Client: The target is the baseplate protein J-like domain-containing protein from Thalassospira, possibly a single domain of it: MGESLGGPYSAVPDWPGRDASDIGHARITAFLVLDIQQSREKAEYVRNRIISQVATADPVLPEDDIVMNAYSVSIGPVTSVIEPTIDDTGEAPVAVHTADLLAAVERRIADIGTVWSGR

The starting antibody Fv, numbered sequentially along each chain, is: VH: QVQLQQSGPRLVRPSQTLSLTCAISGDSITSRTAAWSWIRQSPSRGLEWLGRTYYKSSWRNDYAVSVKSRITVNPDTSRNQFTLQLNSVTPEDTALYYCARELYVEEPNTLYVDYWGQGTLVTVSS VL: QSALTQPASVSGSPGQSITISCTGTSSDGGLNVPVSWYQQHPDKAPKVLLYEDKPGSSGVSSRFSGSKSGNTASLTISGLQAEDQADYHCSSRGPRRTRVFGGGTKLTVL

The two are predicted to dock like this:
């Protein structure tokens, strides 16, 4: 049971509804690969910020960006922006659907492995 | 109705500090949906956004890279005003300066300028 | 420096439709953040027209419409009128929560 024929380590992160040709989904993929990686803590932090922002009743200025090594993320209830933390990469800011970012992060949490039940 | 009224000197000598004030009426500088910015315009560079201040649990600033080392935008909550301070000016800083309100819209998670001050032409010359 | 490129001038006759472009530069090949548009008559402050495809204020005529495709945002003015003769500026989010403007387009109504 420990071996898998269909699961090489090189697979690009995936989530329900991911479209490889979508620029927003490509940026979300880069964020997952470069910043979240295998960190459950980082993935849960992002998920919790999204849930909190979506639950806000008043249309107000958002909280500070989430700043990570490769990217910074401005969370909005519908649209989020992911941009390079350091300006010298040449990459532009990209607006993404917050629902897509949430789905991607929740799938990453599920993929990172087993959480001990009863904890 | 939101109105932005500018004041300040129109002539500044090189190496000195350019200081302008923008008084806000019809809104509060601590608005939860607005940021308060300075934009300048010159024939050679067109419109150039300089920076903003806004309140979110504490006062925050964002500044354009080109002026980040020289600019300060400060709120004055008691007078419902905000100021531009641009240090070490040169003749390249000669421009028409506007204060502005940027309004936050959740969809698509952006700010846009919805009110502009009347403009102040500042000349930097000896 | 402007990261948004606009044509220096465009012209049209009364009643025609014209389009003003705003093209981003990036290694990702697109203008992927919201764009806003401003109108400026001579010797006056700019005023907002649109953010994305929506009016930025209640007084904006429905003759102004916005669209975006690939790396280019477009402002379309239908039913061109003499009072549309003005400068037009696009703007978007820049790096590190900044804002950038295009170089501006002078519209001449013939």

Consultant: Every structure and outcome here is a computed prediction, not a measurement.

Client: The first round is K to R at heavy position 56. The lysine touches target L61, P62 and E63, hydrogen-bonding to the L61 backbone and forming a salt bridge with E63. How would the swap change the interaction?

Consultant: It likely wouldn't, by the prediction, so the starting design remains the incumbent. Arginine preserves the charge and the contacts, which may be why, while heavy L111 comes to rest on target L61.

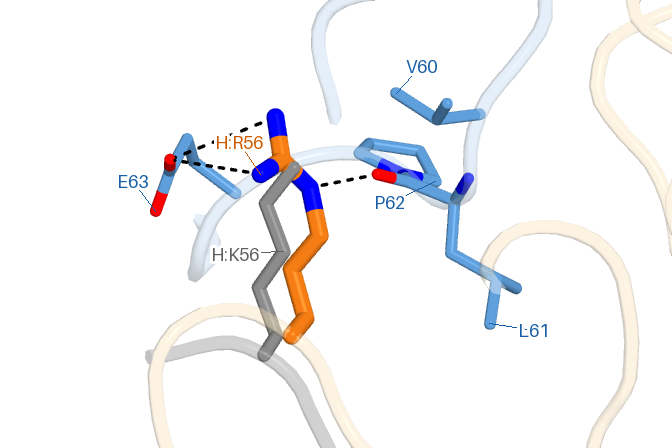
K to R at heavy position 56 beside target L61 and E63, with the old side chain gray, the new one orange and target residues blue. In every panel, a dashed line is a polar contact in that particular model; the text goes by what most predictions agree on, which may be fewer bonds.

Client: Light R93 forms salt bridges with target D65 and E83 and lies against V81. Would R to Y at position 93 help or hurt?

Consultant: Hurt, and badly, in the prediction. The incumbent stays. The tyrosine cannot be placed with confidence, so there are no contacts to explain the drop.

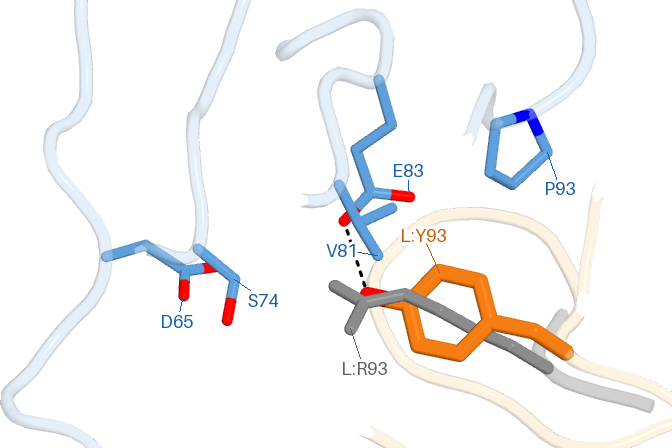
R to Y at light position 93, with target D65, V81 and E83.

Client: Next come E to D at heavy position 106, P to E at heavy position 108 and R to T at light position 93. Heavy E106 rests on target P59 and P77, heavy P108 grazes target T79, and light R93 has those salt bridges. What happens to recognition?

Consultant: Predicted recognition looks essentially the same, and the swaps are dropped. Heavy D106 keeps only target P59, heavy E108 skims target T79, and light T93 brushes target P93. New hydrogen bonds elsewhere may compensate, but the salt bridges of light R93 appear dispensable.

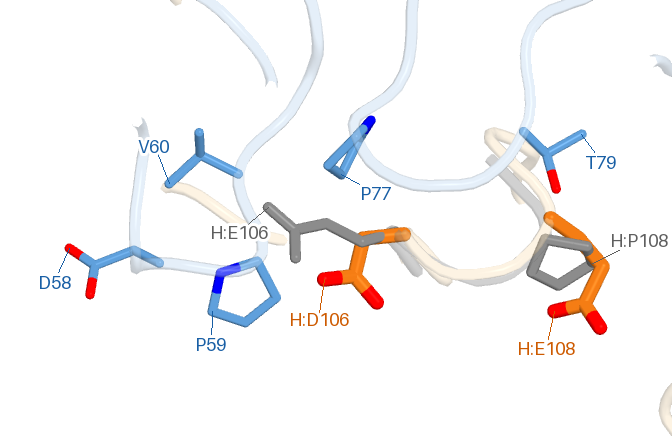
E to D at heavy position 106 and P to E at heavy position 108, with target P59, P77 and T79.

Client: Light R96 hydrogen-bonds through its backbone to target E83. Is binding lower or higher after R to N at position 96?

Consultant: Neither; predicted binding is about level, and the incumbent stands. Asparagine makes the same bond, presumably because a backbone contact asks little of the side chain.

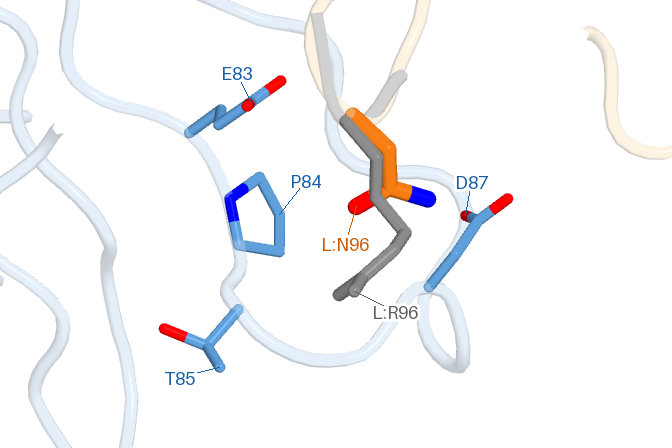
R to N at light position 96, with target E83, T85 and D87.

Client: In the heavy chain, take R to T at position 32, R to K at position 60 and E to R at position 106. R32 touches target V60 and bonds backbone to backbone with L61, R60 pairs with target D64, and E106 rests on target P59 and P77. Tell me if this compromises binding.

Consultant: It doesn't; it is predicted to strengthen it, and this becomes the incumbent. Heavy T32 and K60 preserve the old contacts. Heavy R106 keeps the prolines, reaches target A57 and hydrogen-bonds to the backbone of target T56 and D58. Heavy N109 also gains target S74 and G76. Arginine can donate hydrogen bonds to backbone carbonyls where glutamate cannot, a plausible reason, though this round isolates no single swap.

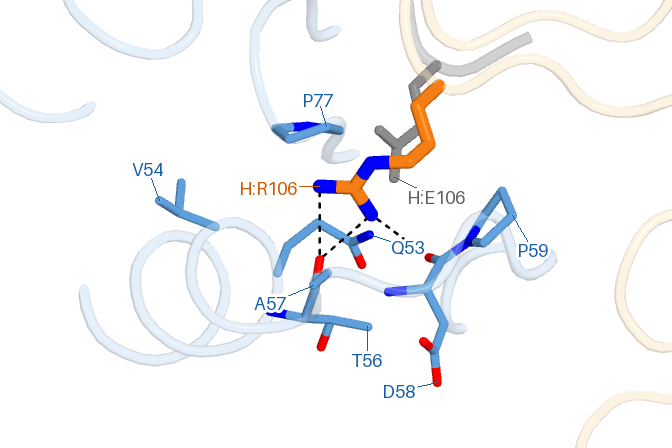
E to R at heavy position 106, with target T56, A57, D58, P59 and P77.

Client: Now K to Y at heavy position 60, R to W at heavy position 106 and N to Y at light position 32. The heavy residues hold the contacts just described, and light N32 bonds backbone to backbone with target A95. How would the interaction change?

Consultant: The swaps are expected to weaken it, so none is kept. Heavy Y60 touches target D64 with a hydrogen bond in place of the salt bridge, heavy W106 retains only the target prolines, and light Y32 hardly reaches target A95. Any of these polar losses could be responsible.

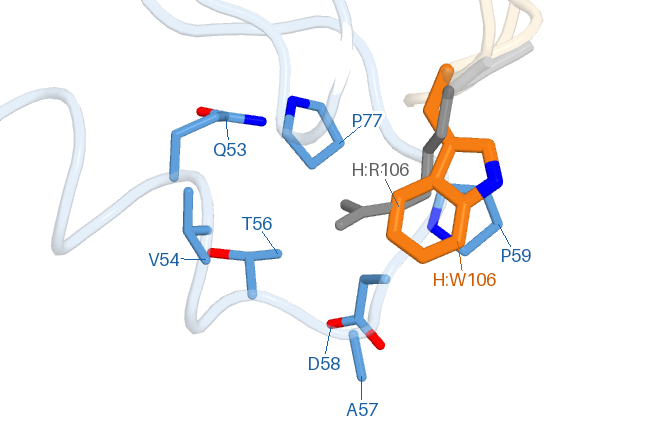
R to W at heavy position 106, with target T56, D58, P59 and P77.

Client: In this incumbent, heavy K56 touches target L61, P62 and E63 and bonds to the L61 backbone. Would K to R at position 56 help or hurt here?

Consultant: Hurt, according to the prediction, so lysine stays. Arginine keeps its hold on target L61 and forms a salt bridge with E63, but no longer sits snugly against P62 and E63. Light N32 and R96 also lose bonds to target A95 and D87, respectively, so the larger side chain may shift the whole fit.

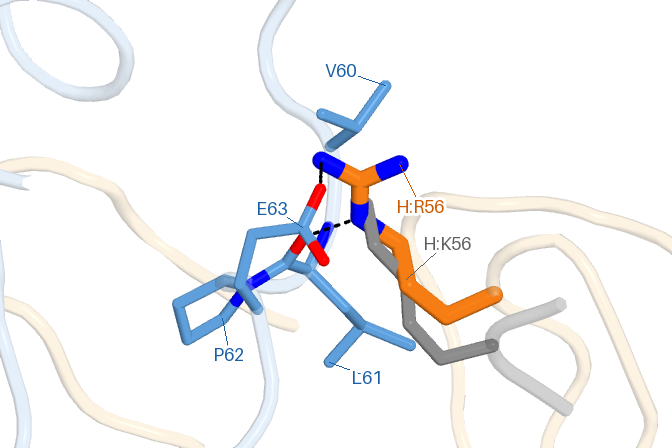
K to R at heavy position 56, with target L61, P62 and E63.

Client: Consider T to M at heavy position 32, Y to N at heavy position 104 and D to A at light position 28. Heavy T32 contacts target V60 and L61, and heavy Y104 covers target V60, L61 and P62. Light D28 pairs with target R27, touches target E91 and bonds to the target A92 backbone. Could you help me understand the effect on recognition?

Consultant: Modelled recognition suffers, and the incumbent holds. Heavy M32 keeps the same contacts, but light A28 makes no lasting ones. Heavy N104 bonds to the backbone of target P59 and V60, yet lies against only L61. Losing the aromatic cover, the aspartate's contacts or both could explain it.

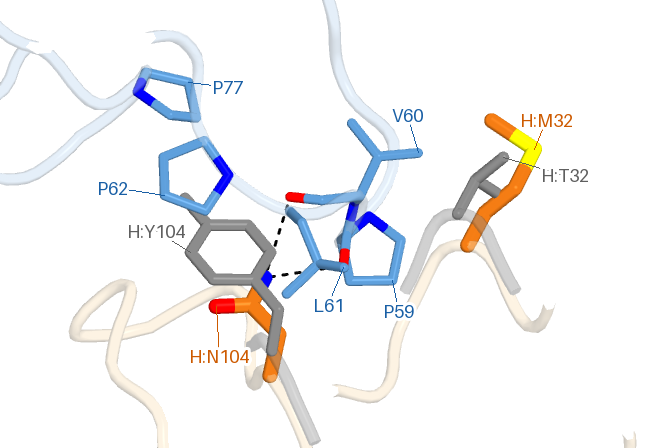
Y to N at heavy position 104 and T to M at heavy position 32, with target P59, V60, L61 and P62.

Client: Heavy R106 bonds to the backbone of target T56 and D58 and touches A57, P59 and P77. Is binding lower or higher after R to Y at position 106 alone?

Consultant: Lower, as computed, so arginine stays. Tyrosine rests on the target prolines but gives up A57 and the backbone bonds, as tryptophan does. This suggests that arginine's long reach and hydrogen-bonding tip supply something a ring cannot.

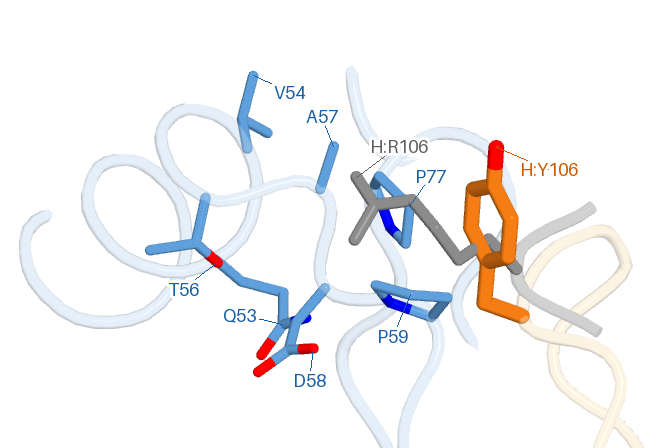
R to Y at heavy position 106, with target T56, D58, P59 and P77.

Client: Light P95 only brushes target E83. Tell me if P to R at position 95 compromises binding.

Consultant: It doesn't; predicted binding strengthens, giving a new incumbent. The arginine lies against target D87 and forms a salt bridge with it, while light N32 picks up target I23. A nearly idle position now offers positive charge to an acidic loop, which probably accounts for the gain.

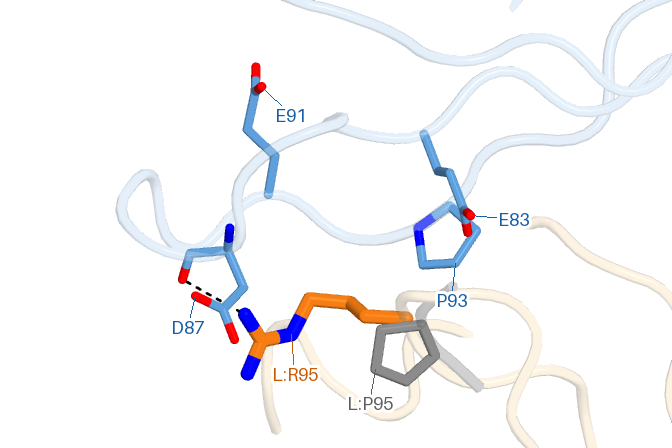
P to R at light position 95, with target E83, D87, E91 and P93.

Client: Heavy K56 now touches target L61, P62 and E63, with the L61 backbone bond and the E63 salt bridge. How would K to R at position 56 change the interaction on this background?

Consultant: It would weaken it greatly, the prediction says, and the swap is discarded. Arginine keeps the backbone bond and touches target V60, L61 and E63, but loses P62 and the salt bridge. Those losses may contribute, though they hardly explain so large a drop. A swap that is neutral in one design can be costly in a close relative.

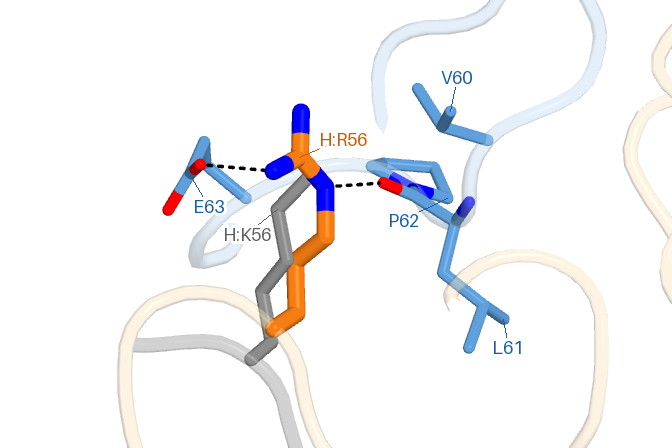
K to R at heavy position 56, with target V60, L61, P62 and E63.

Client: This heavy-chain round has K to Y at position 56, R to Y at position 106 and N to Y at position 109. K56 and R106 hold their familiar contacts, while N109 hydrogen-bonds to target S74 and the T79 backbone and touches G76 and T79. Would these help or hurt?

Consultant: Hurt, by a wide predicted margin, so the incumbent stays. Heavy Y56 touches target V60 and E63, heavy Y106 target P59, P77 and V78, and heavy Y109 target G76, P77 and T79. None retains its predecessor's polar bonds. Bulk seems a poor substitute for them, though the blame cannot be divided.

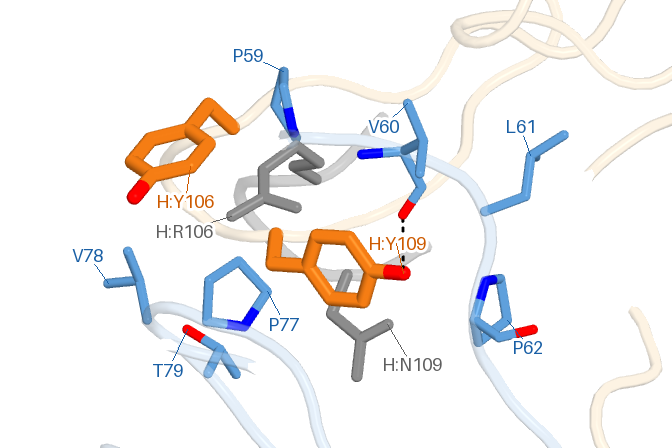
N to Y at heavy position 109 and R to Y at heavy position 106, with target P59, P77, V78 and T79.

Client: Heavy P108 sits against target T79. I wonder what P to L at position 108 does for recognition.

Consultant: Predicted recognition improves, and this becomes the incumbent. Leucine itself scarcely meets target T79. However, heavy T33 gains target P59, heavy R106 bonds to the target A57 backbone, and heavy E107 now uses its backbone to bond with target T79. Removing proline's rigid ring may let the loop settle better, although the earlier combination with glutamate here brings no gain.

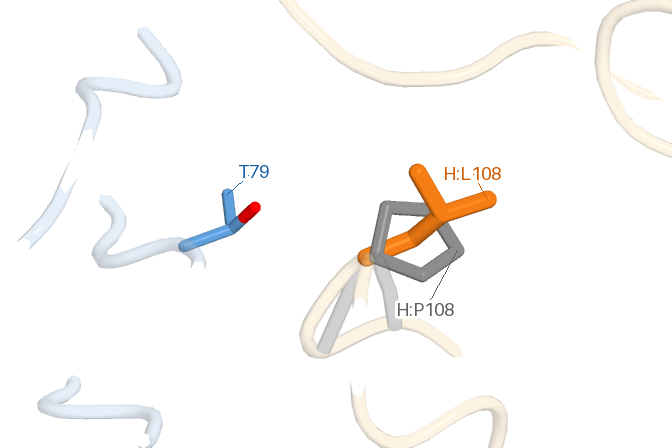
P to L at heavy position 108, with target T79.

Client: Heavy L111 makes only glancing contact with target L61. Is binding lower or higher after L to F at position 111?

Consultant: Neither; it is computed to be essentially the same, and leucine stays. Phenylalanine covers target L61 and P62, but heavy T32 loses target V60 and heavy R106 exchanges some contacts for others. The gains and losses may cancel.

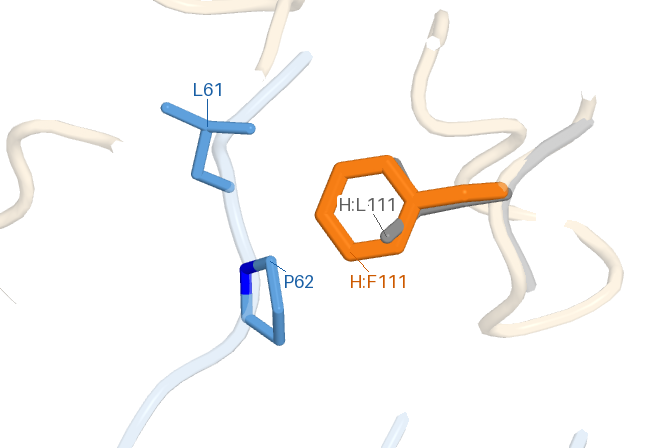
L to F at heavy position 111, with target L61 and P62.

Client: Heavy Y104 lies across target V60, L61 and P62. Tell me if Y to I at position 104 compromises binding.

Consultant: Yes, predicted binding is severely compromised, so tyrosine stays. Isoleucine reaches only target L61. Heavy T32 also loses its backbone bond to that residue, and heavy K56 its salt bridge to target E63. As asparagine also covers less, the broad ring probably supports this patch in a way that hydrophobicity alone does not.

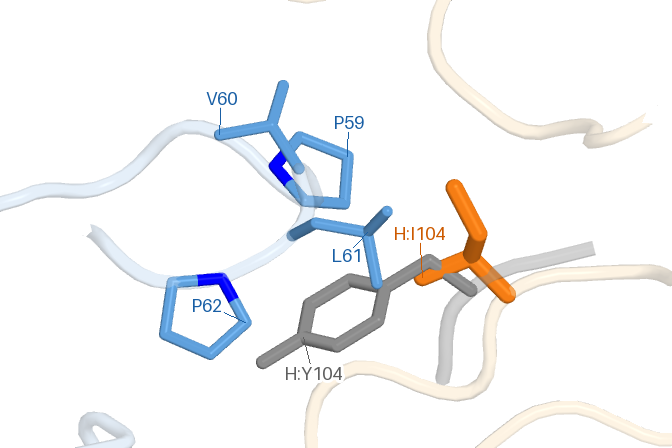
Y to I at heavy position 104, with target V60, L61 and P62.

Client: Light R93 currently touches target V81 and pairs with target E83. How would R to Q at position 93 change the interaction?

Consultant: It likely wouldn't, going by the prediction, and the incumbent is retained. Glutamine just skims target V81, E83 and P93, and light R95 loses its salt bridge to target D87, so that bridge may not be the whole benefit of R95. With threonine also tolerated in combination, tyrosine's trouble at light position 93 looks more like bulk than lost charge.

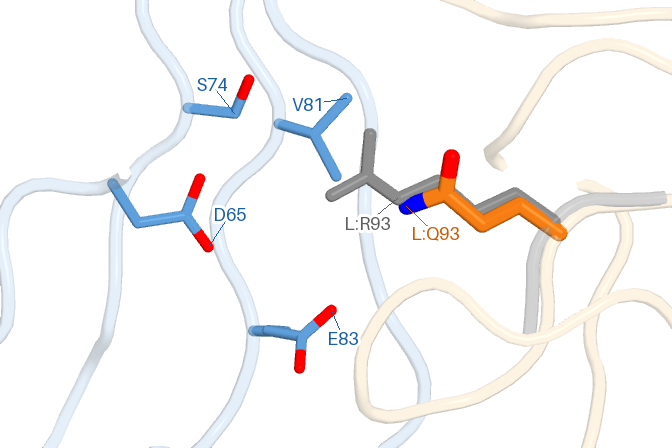
R to Q at light position 93, with target V81 and E83.

Client: Which design comes out best overall?

Consultant: The incumbent from round thirteen, predicted to bind far better than the start. Its heavy chain carries R to T at position 32, R to K at position 60, E to R at position 106 and P to L at position 108. Its light chain carries P to R at position 95.

Its sequence is: VH: QVQLQQSGPRLVRPSQTLSLTCAISGDSITSTTAAWSWIRQSPSRGLEWLGRTYYKSSWKNDYAVSVKSRITVNPDTSRNQFTLQLNSVTPEDTALYYCARELYVRELNTLYVDYWGQGTLVTVSS VL: QSALTQPASVSGSPGQSITISCTGTSSDGGLNVPVSWYQQHPDKAPKVLLYEDKPGSSGVSSRFSGSKSGNTASLTISGLQAEDQADYHCSSRGRRRTRVFGGGTKLTVL

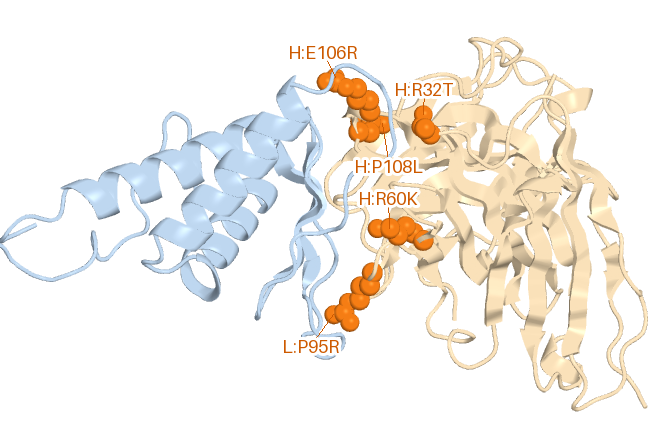
The whole final complex, with the target pale blue, the binder pale orange and side chains that differ from the start as orange spheres.

Client: What does this target want from a binder?

Consultant: Along the target loop from T56 to D65, the predictions favor a broad aromatic ring at heavy 104, lysine at heavy 56 beside target E63, and arginine at heavy 106 to reach the target backbone. A positive residue at heavy 60 pairs with target D64, and asparagine at heavy 109 bonds to target S74 and T79, though neither is tested alone. They also favor leucine over proline at heavy 108, and arginine at light 95 facing target D87. Heavy 32 and light 96 keep their backbone bonds with different side chains.

They argue against aromatics at heavy 106, smaller residues at heavy 104, tyrosine at light 93 and, in the improved designs, even arginine at heavy 56. Overall, they favor keeping the ring over target V60 to P62 and meeting the surrounding backbone and acidic residues with well-placed hydrogen-bond donors and positive charges.